The target was bacterial ribosome-recycling factor.

Target sequence: MYQKMLDELKKKFEHIIERLSEDIATVRTGRSSSSLVDNISVTYYGSTMPLKQMAQVTTPDPSSIVIQPWDKGALNDIELAIRNSDLGLSPTNDGSFIRISLPPLTEERRNELIRNVSKKGEEGRIALRNIRGEVWDQIKKMEKKSEITQDDRYKAEEELNKIIDEYNRKIEAMIESKEKELKTI

Starting minibinder sequence: MRITLDEAREALRRSRRLRRVFDAWVEFMRTGSPDAPDAVSRFFPSLSEEERKEFIAIIALVWELNQ

In silico complex, binder last:
């Protein structure tokens, strides 16, 4: 009887985990780094267009941008456009790729992002506790109505504690991983 | 090199290789996935020098028309 309630609780917990994962993925993503250069105007063959239309722009790590044009004949034009862009970037051209080393985040900004990620984690843990409390209250009402035994209530409490601990560890791992990523930028 | 819409359509009609690269580029621009394999790079080497100039002119035209 109470197993259905635990199954529904797990589904709600999974939604919280998924939402948290989406929220922290937007913090300092590779796309944010590539967006620094995506819209730089490049003139090539007499045509002017944004860099993102003529090159694959990737961020193999949080401190660098790699640009690979579809046409290697554009490498010099792309390099020049980047140098002239007033962004203070120093591209390196190796004949196949343009590489840009990004300056690291300031310590102040990095610590701010870390605090934001930690706050999102705490909000997730609070949401888990709220759902657990609702289910626990329902289980206690079932015992009071003699729909389950006292032994069933103790077993349900033990199972509930195991589930909340499992999901709290999931949140902690997600947050630690993201904070580690931010500290290496 | 500037290209008109009619010239772009004719270039794409005339060359299957050019169409393949252009279709790959449209799909890449539509999905916006920086981590996906780059189909444009897979097909681009098959283009002649003239087809490469046409491709560059065509994608510049697409940008201009979508502003």
């Amino acid at each position: 009887m109470y197993q259905k309630m635990l199954d529904e609780l797990k589904k709600k917990f999974e939604h919280i985990i998924e939402r948290l994962s989406e929220d922290i993925a937007t913090v300092r993503t590779g796309r944010s780094s590539s967006s620094l250069v995506d819209n730089i105007s490049v003139t090539y063959y007499g045509s002017t267009m944004p860099l993102k239309q003529m090159a694959q722009v990737t961020t193999p790590d949080p401190s660098s941008i790699v640009i690979q044009p579809w046409d290697k004949g554009a490498l010099n034009d792309i390099e020049l456009a980047i140098r002239n862009s007033d962004l203070g970037l120093s591209p390196t051209n190796d004949g196949s790729f343009i590489r840009i080393s990004l300056p690291p985040l300031t310590e102040e900004r990095r610590n701010e992002l870390i605090r934001n990620v930690s706050k999102k984690g705490e909000e997730g843990r609070i949401a888990l506790r709220n759902i657990r409390g609702e289910v626990w209250d329902q289980i206690k009402k079932m015992e009071k109505k003699s729909e389950i035994t006292q032994d069933d209530r103790y077993k349900a409490e033990e199972e509930l504690n195991k589930i909340i601990d499992e999901y709290n560890r999931k949140i902690e791992a997600m947050i630690e991983s993201k904070e580690k990523e931010l500290k290496t930028i | 090199m500037r290209i008109t819409l009619d010239e772009a359509r004719e270039a794409l009609r005339r060359s299957r290789r050019l169409r393949r690269v252009f279709d790959a580029w449209v799909e890449f621009m539509r999905t916006g996935s920086p981590d996906a394999p780059d189909a444009v790079s897979r097909f681009f080497p098959s283009l002649s020098e003239e087809e490469r100039k046409e491709f560059i002119a065509i994608i510049a035209l697409v940008w201009e028309l979508n502003q």

All structures and outcomes here were computed, so the rankings reflect predicted interfaces rather than measured affinities.

The variant I56V/W63I ranked lower than the starting design, which remained the running best. Both swaps shrank side chains on binder helix 4. V56 still lay against target Y44 and Y45, while position 63 kept target Q53 but exchanged P50 for M49. Some contacts formed elsewhere, but binder M1 lost its backbone hydrogen bond to target Y45, and binder W25 and F28 lost their packing on target Q53 and W70, respectively. The smaller side chains may have shifted how the binder sat.

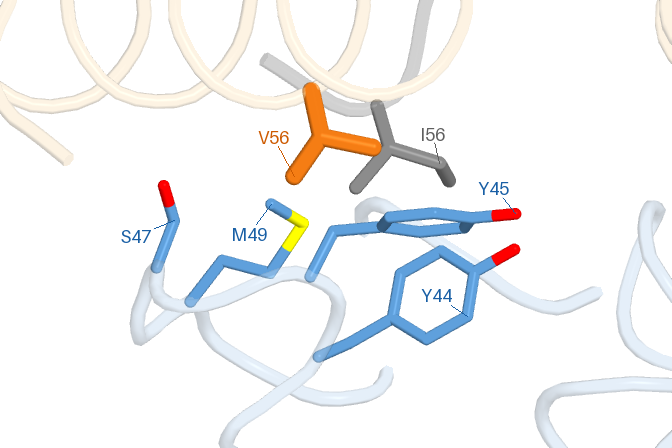
The I56V swap near target Y44, Y45 and M49, with the old side chain in gray, the new one in orange and target residues in blue. Dashes in these pictures mark polar contacts in a single prediction; the text counts only contacts that most of the models share.

With W25L/A36L, predicted binding was greatly reduced. W25, on binder helix 2, had rested against target Q53 and hydrogen-bonded to its backbone, whereas A36, on helix 3, had only grazed target Q56. The variant could not be placed reliably on the target. Leucine lacks the ring NH of tryptophan, so losing that hydrogen bond was a plausible cause, although neither swap was tested alone.

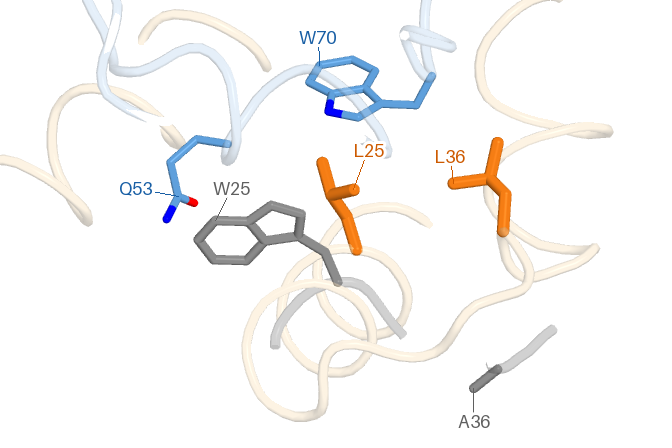
The W25L/A36L swaps, shown with target Q53 and W70.

The F28W/I59F variant ranked far lower than the start. Binder F28, on helix 2, had contacted target W70, and I59, on helix 4, had contacted target M49. Both replacements were hydrophobic but larger and may have crowded these sites, though there was no dependable model of the complex in which to check this.

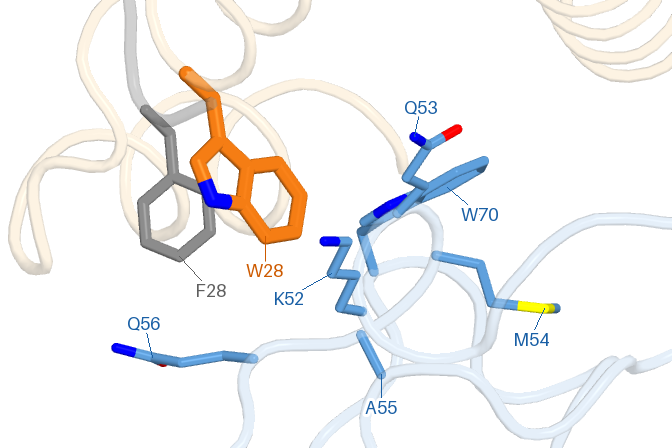
The F28W swap beside target residues K52 to Q56 and W70.

W25Y/I59A was expected to give a much weaker binder, and the starting design was again retained. No credible binding arrangement emerged. Tyrosine may have been unable to reproduce the bond from binder W25 to the backbone of target Q53, and alanine at binder position 59 offered little nonpolar surface to target M49.

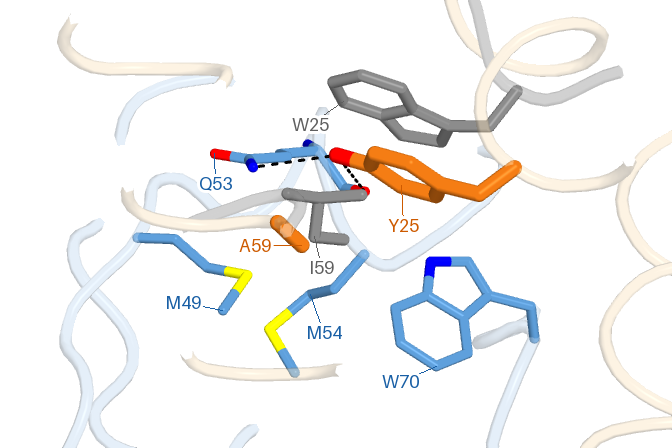
The W25Y/I59A swaps with target M49, Q53, M54 and W70.

The variant F28Y/P34N ranked higher and became the running best. Binder Y28 kept an aromatic ring against target W70 while adding a hydroxyl. On helix 3, P34 had brushed target Q56 and T58, whereas N34 made no persistent contact. These contacts did not explain the gain, which could not be assigned to either swap.

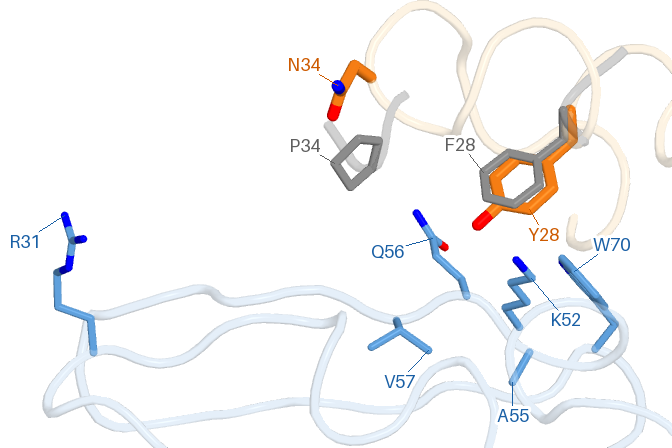
The F28Y/P34N swaps, with target residues including K52, Q56 and W70.

Adding F44V/I56F improved predicted binding, and both swaps were carried forward. On binder helix 3, the smaller V44 still met target W70 and D71. On helix 4, F56 kept the contacts of isoleucine with target Y44 and Y45 and also reached M49, M54, W70 and D71. Its broad ring probably suited this patch rich in aromatics and methionines, perhaps using room freed at position 44. Binder M1 also gained a backbone hydrogen bond with target G46, binder N34 hydrogen-bonded to target Q56, and binder E49 settled against target Y45.

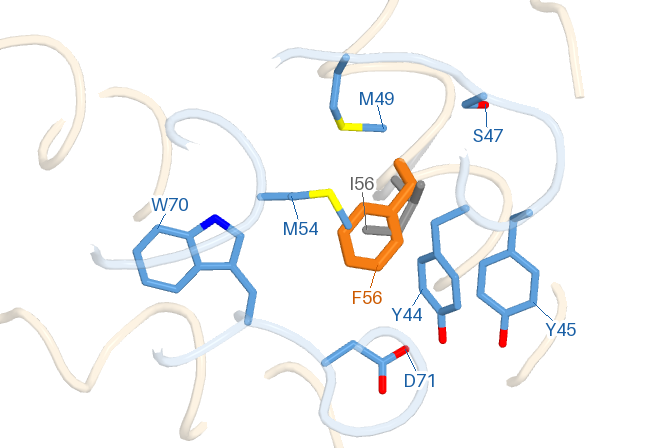
The I56F swap among target Y44, Y45, M49, M54, W70 and D71.

The W25Y/W63T variant ranked far lower than this running best. Binder Y25 still touched target W70 and formed a hydrogen bond to Q53, but no longer lay against that glutamine. Binder T63 retained target P50 and Q53 with a much smaller side chain. Binder M29, N34 and F56 lost contacts with target Q53, Q56 and Y45, respectively. Removing both large indole rings probably loosened the fit around target Q53.

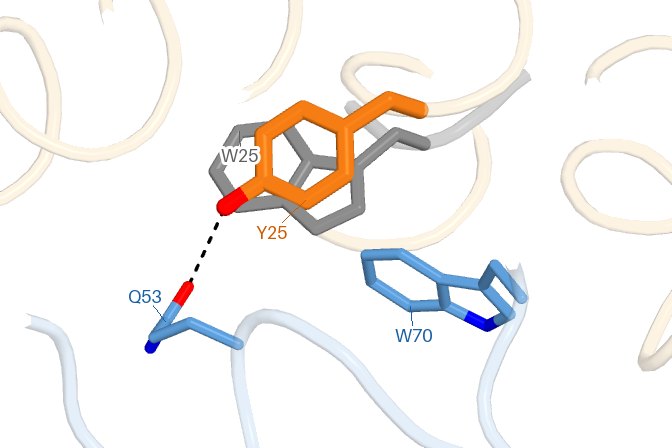
The W25Y swap next to target Q53 and W70.

Predicted binding fell sharply with V44I/F55P, for which no reliable complex was obtained. Binder V44 had contacted target W70 and D71, while F55 had barely reached W70. Because position 55 lay within helix 4, proline, which cannot donate a backbone hydrogen bond, may have distorted the helix carrying binder F56. A contribution from V44I could not be excluded.

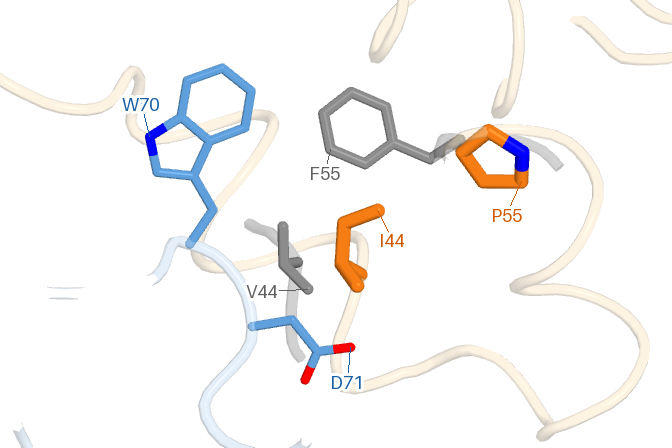
The V44I/F55P swaps with target W70 and D71.

The variant R52N/F55I was expected to be a far weaker binder than the running best. R52, on binder helix 4, had lain against target Y45 and formed a salt bridge with target D71, a combination that short, neutral asparagine could not supply. Isoleucine at position 55 may also have altered the binder's own packing. Both explanations remained tentative because the variant's position on the target was uncertain.

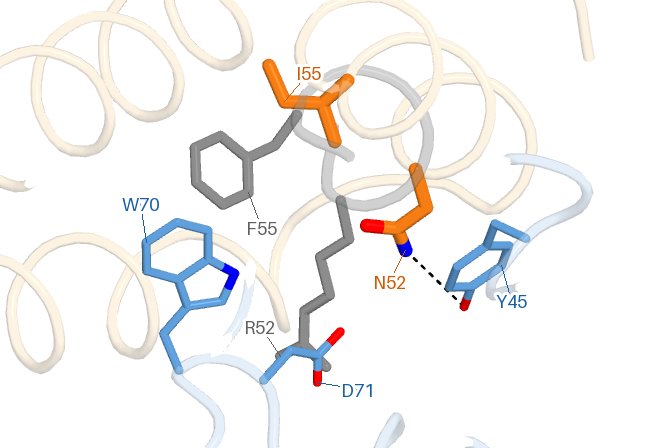
The R52N/F55I swaps with target Y45, W70 and D71.

Y28R/I59V ranked far lower. Binder R28 still touched target W70, and V59 kept target M49 while adding Q53. However, binder W25 and F56 both lost their packing against W70. This suggested that a flexible, charged residue at 28, a shorter one at 59, or both had disturbed the aromatic cluster around the target tryptophan.

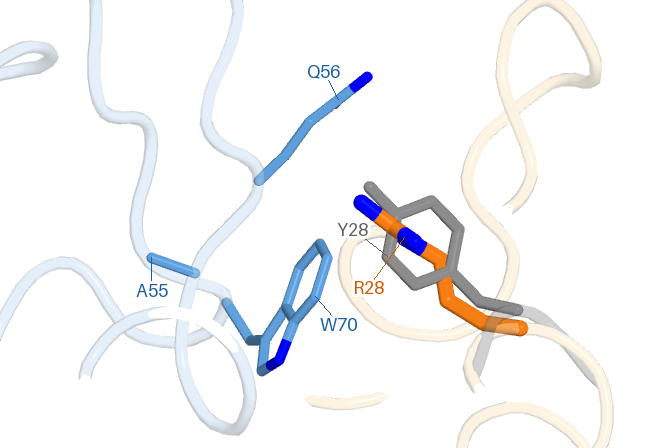
The Y28R swap near target A55, Q56 and W70.

M1A/V44M left predicted binding essentially unchanged and was not carried forward. In the binder's N-terminal loop, A1 kept the backbone hydrogen bond with target G46 but lost those to Y45 and S47. Binder M44 contacted target W70 and D71 as valine had, although binder F56 slipped off W70. Both positions appeared to tolerate some change, unless opposing effects had cancelled.

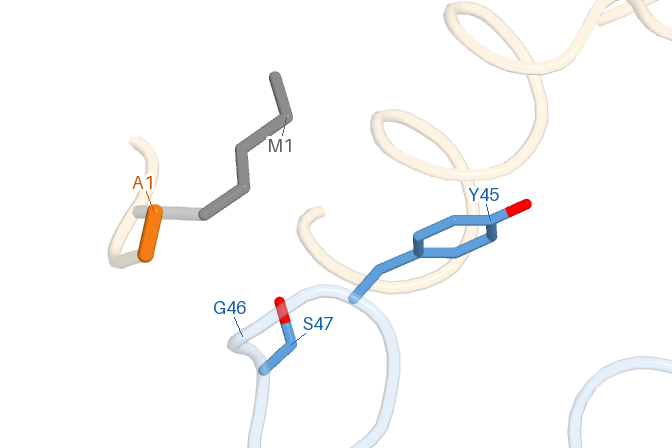
The M1A swap beside target Y45, G46 and S47.

For Y28F/V40T, predicted binding was strongly reduced. Binder F28 and T40, the latter on helix 3, both still touched target W70, while binder F56 no longer did. That loss had also occurred with M1A/V44M, so it seemed insufficient as an explanation. The cost may instead have come from placing a polar threonine against the indole, from removing the Y28 hydroxyl, or from both.

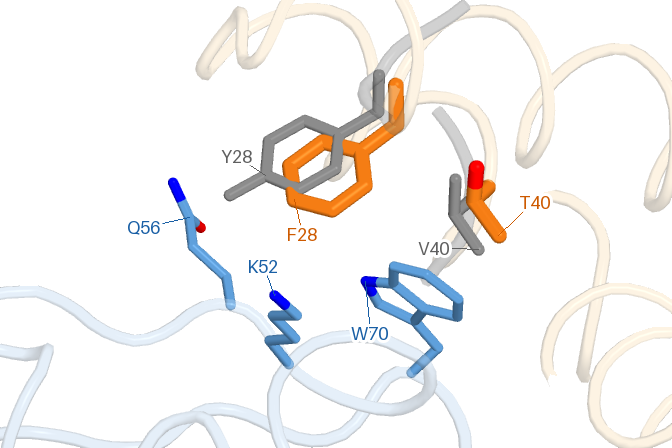
The Y28F/V40T swaps with target K52, Q56 and W70.

The variant P37A/S41I was expected to be a stronger binder and became the running best. On binder helix 3, P37 had only skimmed target Q56 and W70, and S41 had skimmed Q68, P69 and W70. A37 now sat against Q56 and W70, and I41 against Q68 and W70. Binder I59 gained a backbone hydrogen bond to target Q53, while binder M29 lost its contact there. Fuller nonpolar cover of W70 was a likely reason for the pair's benefit.

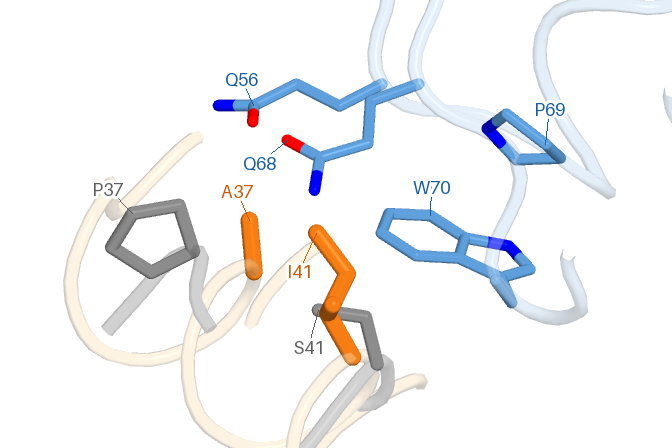
The P37A/S41I swaps with target Q56, Q68, P69 and W70.

Against this running best, I41N/R52E ranked far lower. Binder N41 stayed on target W70 and hydrogen-bonded to Q56 but gave up Q68. Binder E52 lost target Y45 and put a negative charge near target D71, replacing the salt bridge with probable repulsion. Binder M29 regained target Q53, but binder V44, E49 and I59 lost interactions with target D71, Y45 and Q53, respectively. Either swap could have contributed to the drop.

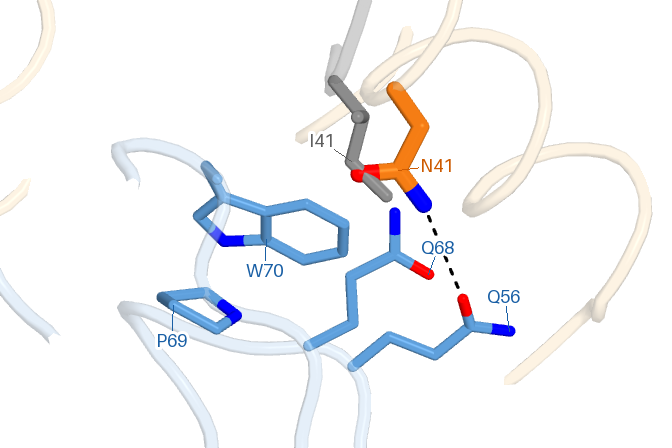
The I41N swap near target Q56, Q68, P69 and W70.

A37D/F55E greatly reduced predicted binding and yielded no trustworthy model of the complex. Binder A37 and F55 had both rested against target W70 in the running best, with A37 also touching Q56. Carboxylates are costly to remove from water, so they were probably ill suited to positions covering an aromatic ring.

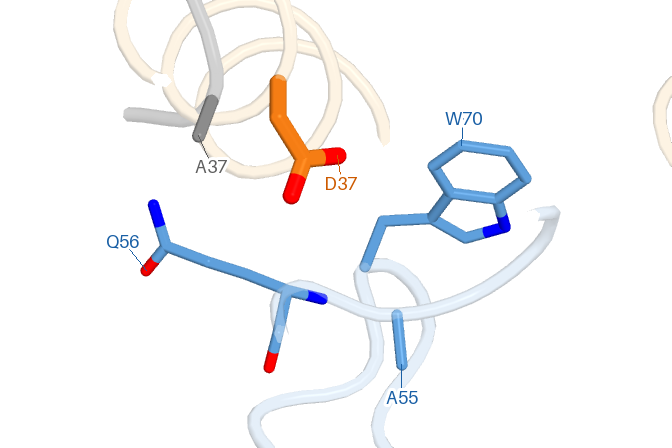
The A37D swap beside target A55, Q56 and W70.

The best design overall carried F28Y/P34N/P37A/S41I/F44V/I56F. It ranked far higher than the start, and its interface was predicted with confidence.

Final sequence: MRITLDEAREALRRSRRLRRVFDAWVEYMRTGSNDAADAVIRFVPSLSEEERKEFFAIIALVWELNQ

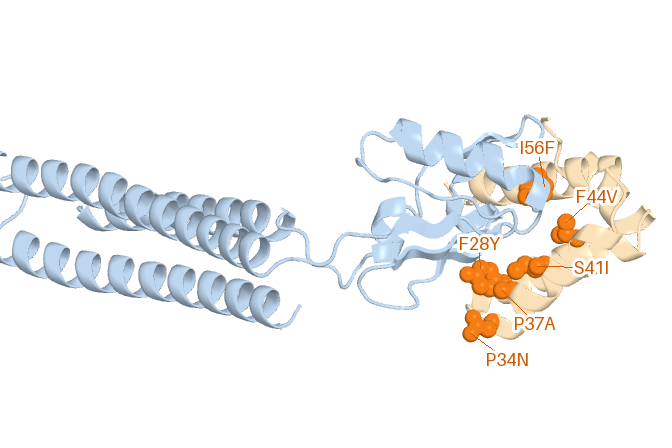
The whole final complex, with the target in pale blue, the binder in pale orange and side chains that differ from the start as orange spheres.

The predictions favored a binder that surrounded target W70 with aromatic side chains at positions 25, 28, 55 and 56 and aliphatic ones at 37, 40, 41 and 44. Binder F56 linked this cluster to target Y44, Y45, M49 and M54. Around it, the favored arrangement placed binder W25 and W63 against target Q53, binder I59 against target M49, polar binder N34 by target Q56, and positively charged binder R52 by target D71. The binder's N terminus contributed backbone hydrogen bonds and seemed less dependent on its side chain.

Because the swaps came in pairs, the preferences of single positions remained inferences. On that basis, the predictions argued against polar or charged replacements around target W70, a negative charge near target D71, smaller residues in place of binder W25 or W63, resizing binder I59, and proline within helix 4.